# An antibody Fv against a dodecin domain-containing protein

The target was a dodecin domain-containing protein from unclassified Chloroflexota.

Target sequence: MPARRPKPAPAGPIVIRLVEASGDSTKSWDAAVLAAVKAAKVKAPVGVEVGRLWAELDGSKLSRYHASVKVAYREVQRSSARVSR

Starting heavy and light chains, each numbered sequentially: VH: EVKLVESGGGLVKPGGSLKLSCAASGFTFSDYFMSWVRQTPEKRLEWVVSIYNNVLWPYLDSVKGRFTVSRDNARNILYLQMTSLRSEDTAMYFCAREWGENPGLLGEMDVWGAGTSVTVSS VL: DVLMTQTPLSLPVSLGDQASISCRSSQTLKNFNGNNYLDWFLQKPGQSPKLLIYKASNRFSGVPDRFSGSGSGTDFTLKISRVEAEDLGVYYCFQSLHFKDTFGGGTKLEIK

Backbone model:
Amino acid sequence: MPARRPKPAPAGPIVIRLVEASGDSTKSWDAAVLAAVKAAKVKAPVGVEVGRLWAELDGSKLSRYHASVKVAYREVQRSSARVSR
Amino acid sequence: EVKLVESGGGLVKPGGSLKLSCAASGFTFSDYFMSWVRQTPEKRLEWVVSIYNNVLWPYLDSVKGRFTVSRDNARNILYLQMTSLRSEDTAMYFCAREWGENPGLLGEMDVWGAGTSVTVSS
Amino acid sequence: DVLMTQTPLSLPVSLGDQASISCRSSQTLKNFNGNNYLDWFLQKPGQSPKLLIYKASNRFSGVPDRFSGSGSGTDFTLKISRVEAEDLGVYYCFQSLHFKDTFGGGTKLEIK
């Protein structure tokens, strides 16, 4: 019989935090929202709430899309006592 | 001691495949974003992809659809599966760990491996 | 995509000289939180890159204080107040604010 793997220890409480972020893109509203999520600089984003969208115009064309958002992310704690920096 | 060791590079013909590995030790691998970065023969550095558990940032445009990043947190190994290789994929491939004081936030590539060489030539 | 331009491409120096390396980005690297997501790496001959400066001006652990980073937005500078032999190699700037994360082209610091 194969050896049983040990079960991982139960995780501690999951804390969801919110951070405001903004971003922009010349491509689309979706790209601007994703740029805002990247700019939040969080490791594990789990959701995004779009607050405000606006765009710059070049003549009759939308030229740059802007998004202000709140990014929900999981607070992460290191599971080891050793820290390298 | 934090250590990253890449392997799996070699000489391959265009259209071929390779799977690179990066073995990690000295830290809790699953807690960290990991990256692949390559250095061309012209010494240009190109970020390829990063991954944290199921979260990955978009691939370098020139490798989309051909490269697949994955990780095995139980074995502390980061992988890069490369297919449909082209001569412009010739490079030294490094893995790097990202570290910062706040574990919920992204940090910087503080530890790099020594690299594994990939040469794509007819 | 963000264009990262380093100048000069090659910087010959004598030991003990002050050195200054420029990195310019096509988009601001300053985030809404005030941080500039611009890092500097040194790659010594035969080695992998090593982190020197993060968030424009913070020295990484173990980096001598003769290295300093400055700048904000689109213009950044790395200074070495007194070049030593172990400082020779290629310096790269790196931005991580915008997709896709991008390195500058490198500046080779070498002996005259």

All structures and binding outcomes here were predicted by computation, and none was measured.

## The helix and adjoining loops

Step 1 combined heavy G26S, heavy W57R and light S96I, and the model rated the variant far less likely to bind than the start. Heavy W57 had rested against target K38, and light S96 had hydrogen-bonded to target K41. No reliable pose emerged, but arginine beside a lysine and the loss of a hydroxyl were plausible liabilities.

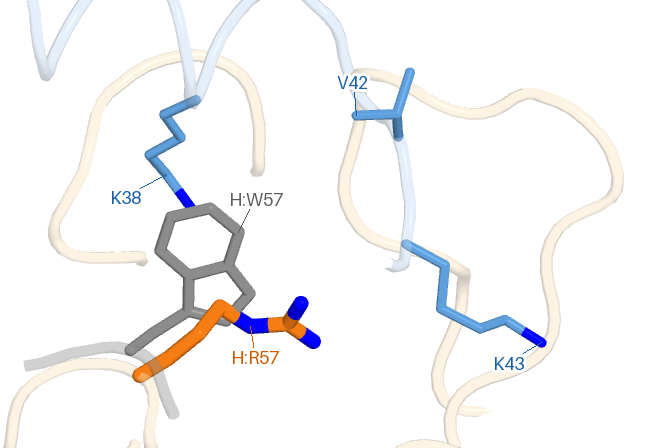
Heavy W57R overlaid on the earlier pose near target K38, V42 and K43, with the old side chain gray, the new one orange and the target blue. Throughout, dashed lines are the polar contacts of just the one model drawn; the text counts only contacts that most of the models share.

Heavy W99L, heavy P103T and light D101N, in step 2, made predicted binding much less likely. Heavy W99 had covered target R78 and V83 to R85, heavy P103 had met target V76 to R78, and light D101 had formed a salt bridge with target K38. The variant could not be placed confidently, perhaps for want of that ring and charge.

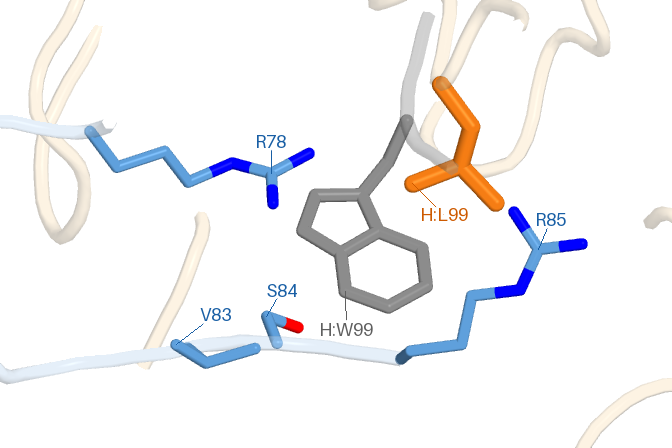
Heavy W99L overlaid on the earlier pose, with target R78 and V83 to R85.

With light N31S, F32Y and S96R, step 3 was also far less likely to bind, by the model. The original residues had engaged the target's A39 backbone, E20–A21 strand and K41, respectively. The new pose was uncertain, though arginine may have repelled that lysine.

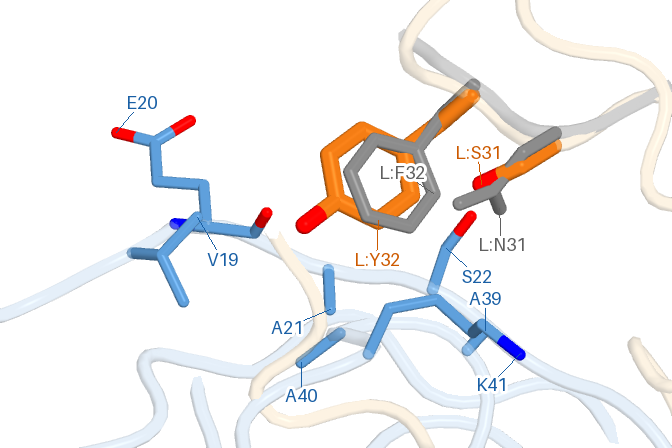
Light F32Y and N31S overlaid on the earlier pose, with target V19 to S22 and A39 to K41.

Step 4 introduced heavy D31F, heavy P103D and light N31A, and the modelled likelihood of binding fell sharply. Phenylalanine and alanine could not reproduce the side-chain hydrogen bonds from heavy D31 to target S79 and light N31 to target A39. No dependable pose showed what took their place.

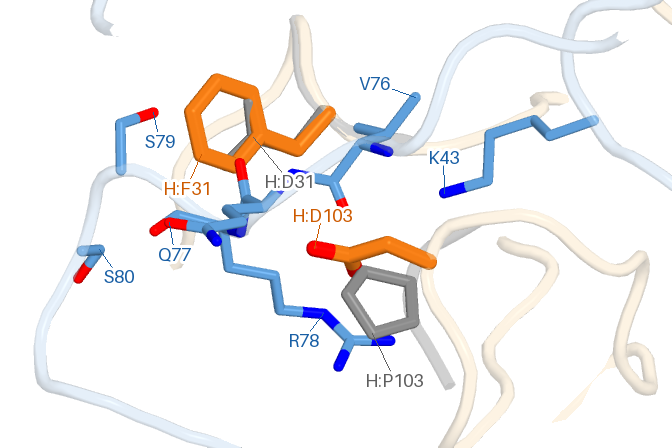
Heavy D31F and P103D overlaid on the earlier pose, with target K43 and V76 to S80.

## Heavy CDR3 and its neighbours

Heavy L105Y, heavy L106N and light Y37F left step 5 much less likely to bind in the model, so the start remained the current lead. Together the original residues had surrounded target K41 to K43, with heavy L105 also reaching target Y73. Losing leucine's packing at heavy 106 may have hurt, but the pose was unresolved.

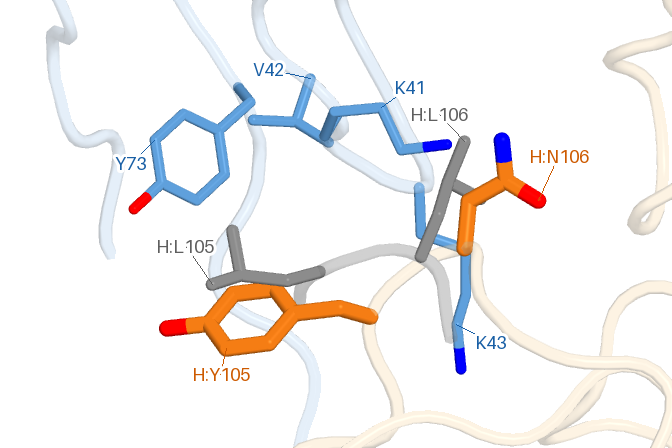
Heavy L106N and L105Y overlaid on the earlier pose, with target K41 to K43 and Y73.

Step 6 brought heavy P103I, G104N and L105E; more likely to bind by the model, it became the current lead. Heavy N104 kept glycine's backbone hydrogen bond with target K43, while adding packing against target Y73 and E75 and a hydrogen bond to the target's V76 backbone. This probably outweighed the sparser packing of heavy I103 and E105 and the loss of heavy D31's bonds to target S79, although no replacement was tested alone.

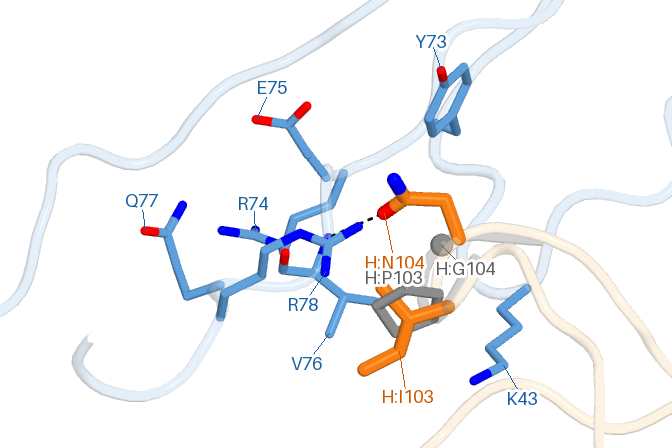
Heavy G104N and P103I, with target K43 and Y73 to R78.

In step 7, heavy I103T, heavy E105L and light D101N made binding far less likely than for the current lead, according to the model. Heavy E105 had only grazed the target, but heavy I103 had leaned on target V76, and light D101 had paired with target K38. No convincing pose remained; as in step 2, neutralizing the aspartate was one possible cause.

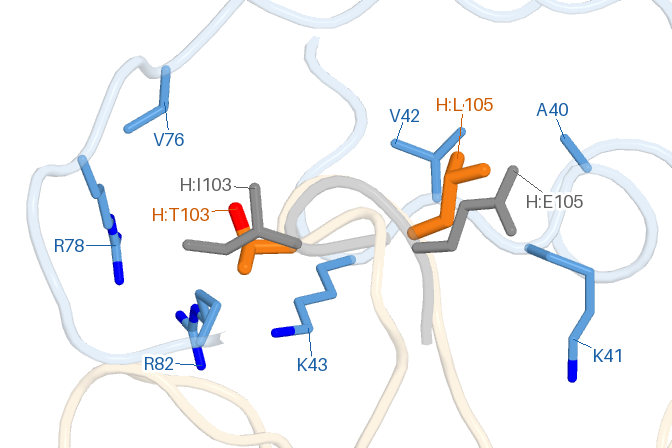
Heavy I103T and E105L, with target A40 to K43, V76, R78 and R82.

Step 8 tried heavy F33Y, heavy L106W and light F99K, which the model judged less likely to bind. Heavy Y33 gained a hydrogen bond to the target's K43 backbone. However, heavy W106 lost leucine's backbone bond with target K41, light K99 scarcely reached the like-charged target K38, and the pose moved, possibly to accommodate the bulky tryptophan.

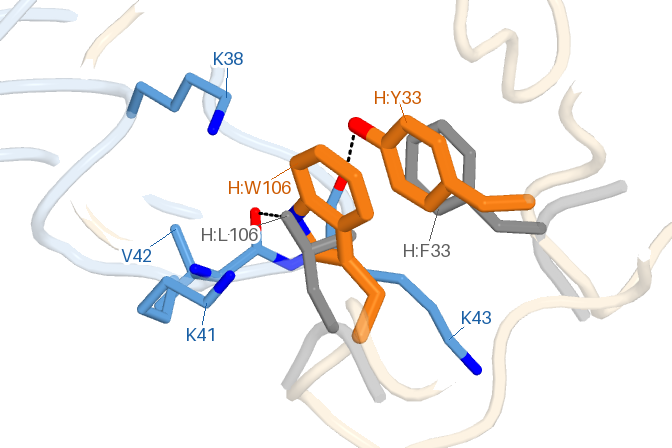
Heavy L106W and F33Y, with target K38 and K41 to K43.

Heavy D31E, F33Y and E105F made step 9 more likely to bind, by the model, and it took over as the current lead. Heavy 31 kept its backbone bond to target K43, and the hydroxyl of heavy Y33 again found that lysine's backbone. Heavy F105 packed against target K41 and V42, where glutamate had made little contact, though heavy L106 let go of that valine. The added bond and nonpolar surface may both have helped.

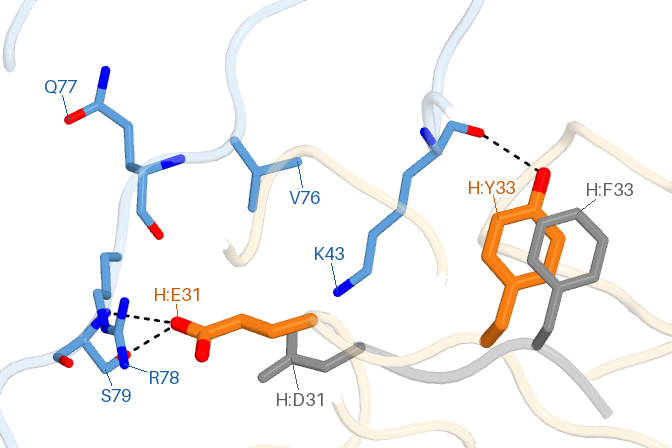
Heavy D31E and F33Y, with target K43 and V76 to S79.

Step 10, with heavy E31D, N104I and L106D, came out far less likely to bind in the prediction. The pose shifted, and heavy I104 and D106 merely brushed target K41. Their predecessors' backbone bonds with target K43 and K41 were gone, as were heavy I103's contacts, suggesting that these side chains helped seat the whole loop.

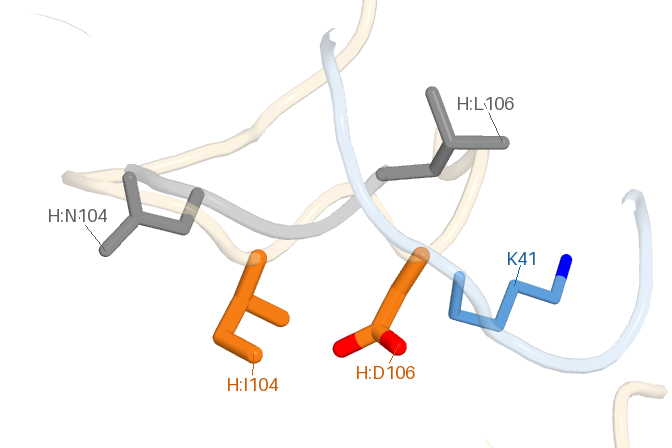
Heavy N104I and L106D near target K41, with the earlier binder overlaid on the new pose.

The model found step 11, carrying heavy Y33F, I103T and F105L, less likely to bind. Heavy F33 lacked the hydroxyl that had bonded to target K43, heavy T103 lost the packing on target V76 and R78, and heavy L105 retained target V42 but not K41. These losses probably added up.

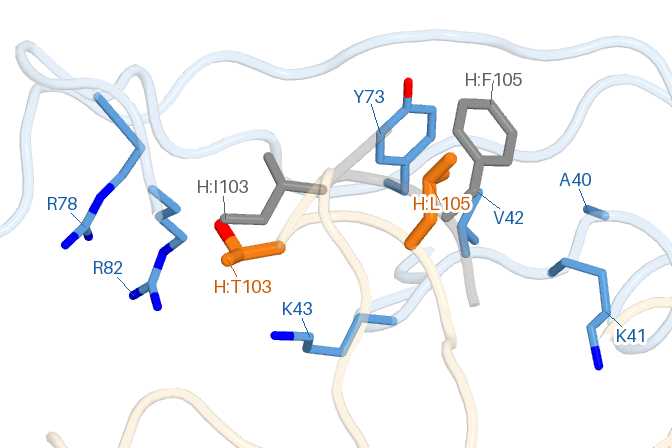
Heavy I103T and F105L, with target A40 to K43, Y73, R78 and R82.

## The lysine loop and flanking surfaces

Step 12 joined heavy L106S with light F32V and H98N, lowering the predicted likelihood of binding. Heavy S106 kept the backbone bond with target K41 and added another hydrogen bond, but gave up leucine's packing. Light V32 seemed too short to cover target E20 to S22 and A39 as the ring had, and light N98 lost a marginal contact with target K38.

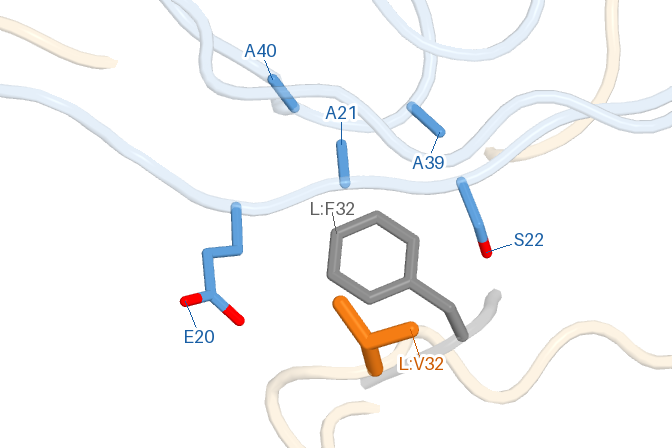
Light F32V, with target E20 to S22, A39 and A40.

After heavy Y32N, F105S and L106Y in step 13, modelled binding was much less likely. Heavy Y32 had contributed little contact, but serine at heavy 105 surrendered the packing on target K41 and V42. Heavy Y106 lay against target K41 to K43 without leucine's backbone bond, echoing tryptophan and suggesting that large rings fitted poorly there.

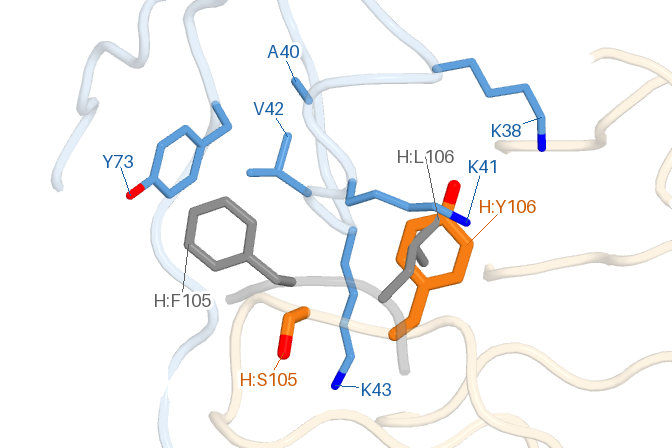
Heavy L106Y and F105S, with target K38, A40 to K43 and Y73.

Step 14 made the replacements heavy N54V, heavy I103E and light L97W, and was far less likely to bind, by the model. Heavy 54 stayed clear of the target, light W97 still met target A39, and heavy E103 exchanged packing on target R78 for a salt bridge with target R82. Light N31 lost its bond to target A39, but the contacts did not explain so large a drop.

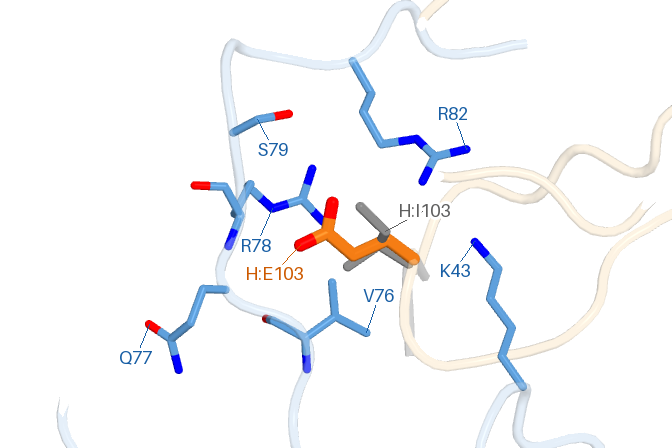
Heavy I103E, with target K43, V76 to S79 and R82.

Heavy I103T, heavy N104G and light S96N rendered step 15 less likely to bind in the model. Heavy T103 picked up a hydrogen bond to the target's V76 backbone, but heavy G104 kept only its backbone bond with target K43. Light N96 lost serine's side-chain bond to target K41, perhaps because the longer amide was poorly placed.

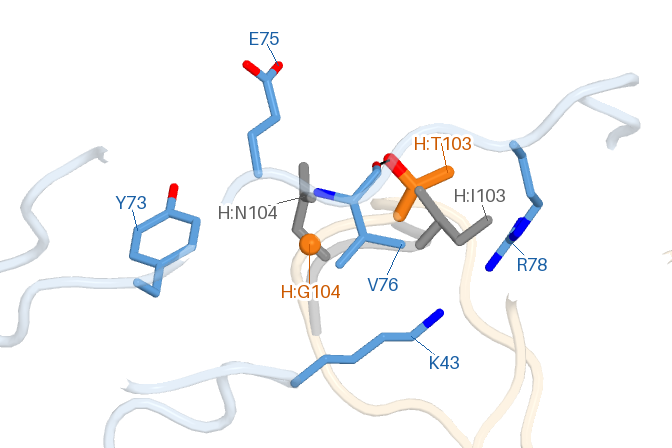
Heavy N104G and I103T, with target K43, Y73, E75, V76 and R78.

For step 16, heavy E31D, heavy Y33F and light F32V, the prediction was again a lower likelihood of binding. Heavy D31 gained a salt bridge with target R78, apparently too little to offset the missing heavy Y33 bond to target K43 and light V32's faint contact with target E20 to S22.

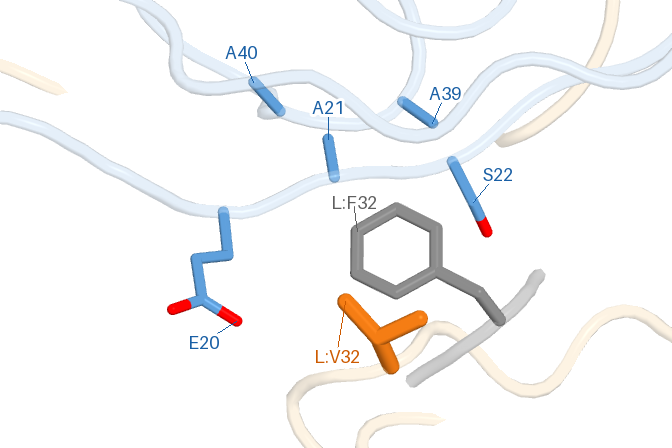
Light F32V, with target E20 to S22, A39 and A40.

## The interface as a whole

The best design came from step 9 and carried heavy D31E, F33Y, P103I, G104N and L105F, with the light chain unchanged. By the model it was far more likely to bind than the start, with moderate confidence in its interface.

Final sequences: VH: EVKLVESGGGLVKPGGSLKLSCAASGFTFSEYYMSWVRQTPEKRLEWVVSIYNNVLWPYLDSVKGRFTVSRDNARNILYLQMTSLRSEDTAMYFCAREWGENINFLGEMDVWGAGTSVTVSS VL: DVLMTQTPLSLPVSLGDQASISCRSSQTLKNFNGNNYLDWFLQKPGQSPKLLIYKASNRFSGVPDRFSGSGSGTDFTLKISRVEAEDLGVYYCFQSLHFKDTFGGGTKLEIK

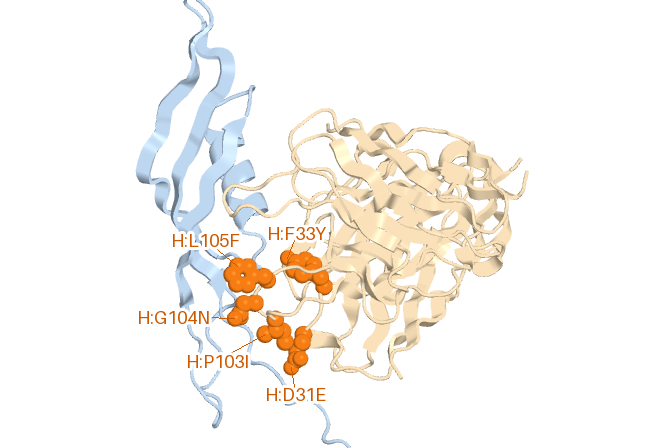
The whole complex, target pale blue and binder pale orange, with side chains that differ from the start as orange spheres.

The predictions favored a binder that gripped target K41 to K43 through backbone hydrogen bonds, supported by leucine at heavy 106, phenylalanine at heavy 105 and the hydroxyls of heavy Y33 and light S96. Heavy N104 supplied a compact amide near target Y73 to V76, with nonpolar heavy I103 alongside. Target K38 appeared to suit the rings of heavy W57 and light F99 and the charge of light D101, while target E20 to S22 suited light F32's ring.

Since replacements always came in groups, these preferences remained inferences. The predictions argued against positive charges beside target K38 or K41, large rings or small polar residues at heavy 106, shrinking light F32, and trading close packing for an outlying salt bridge.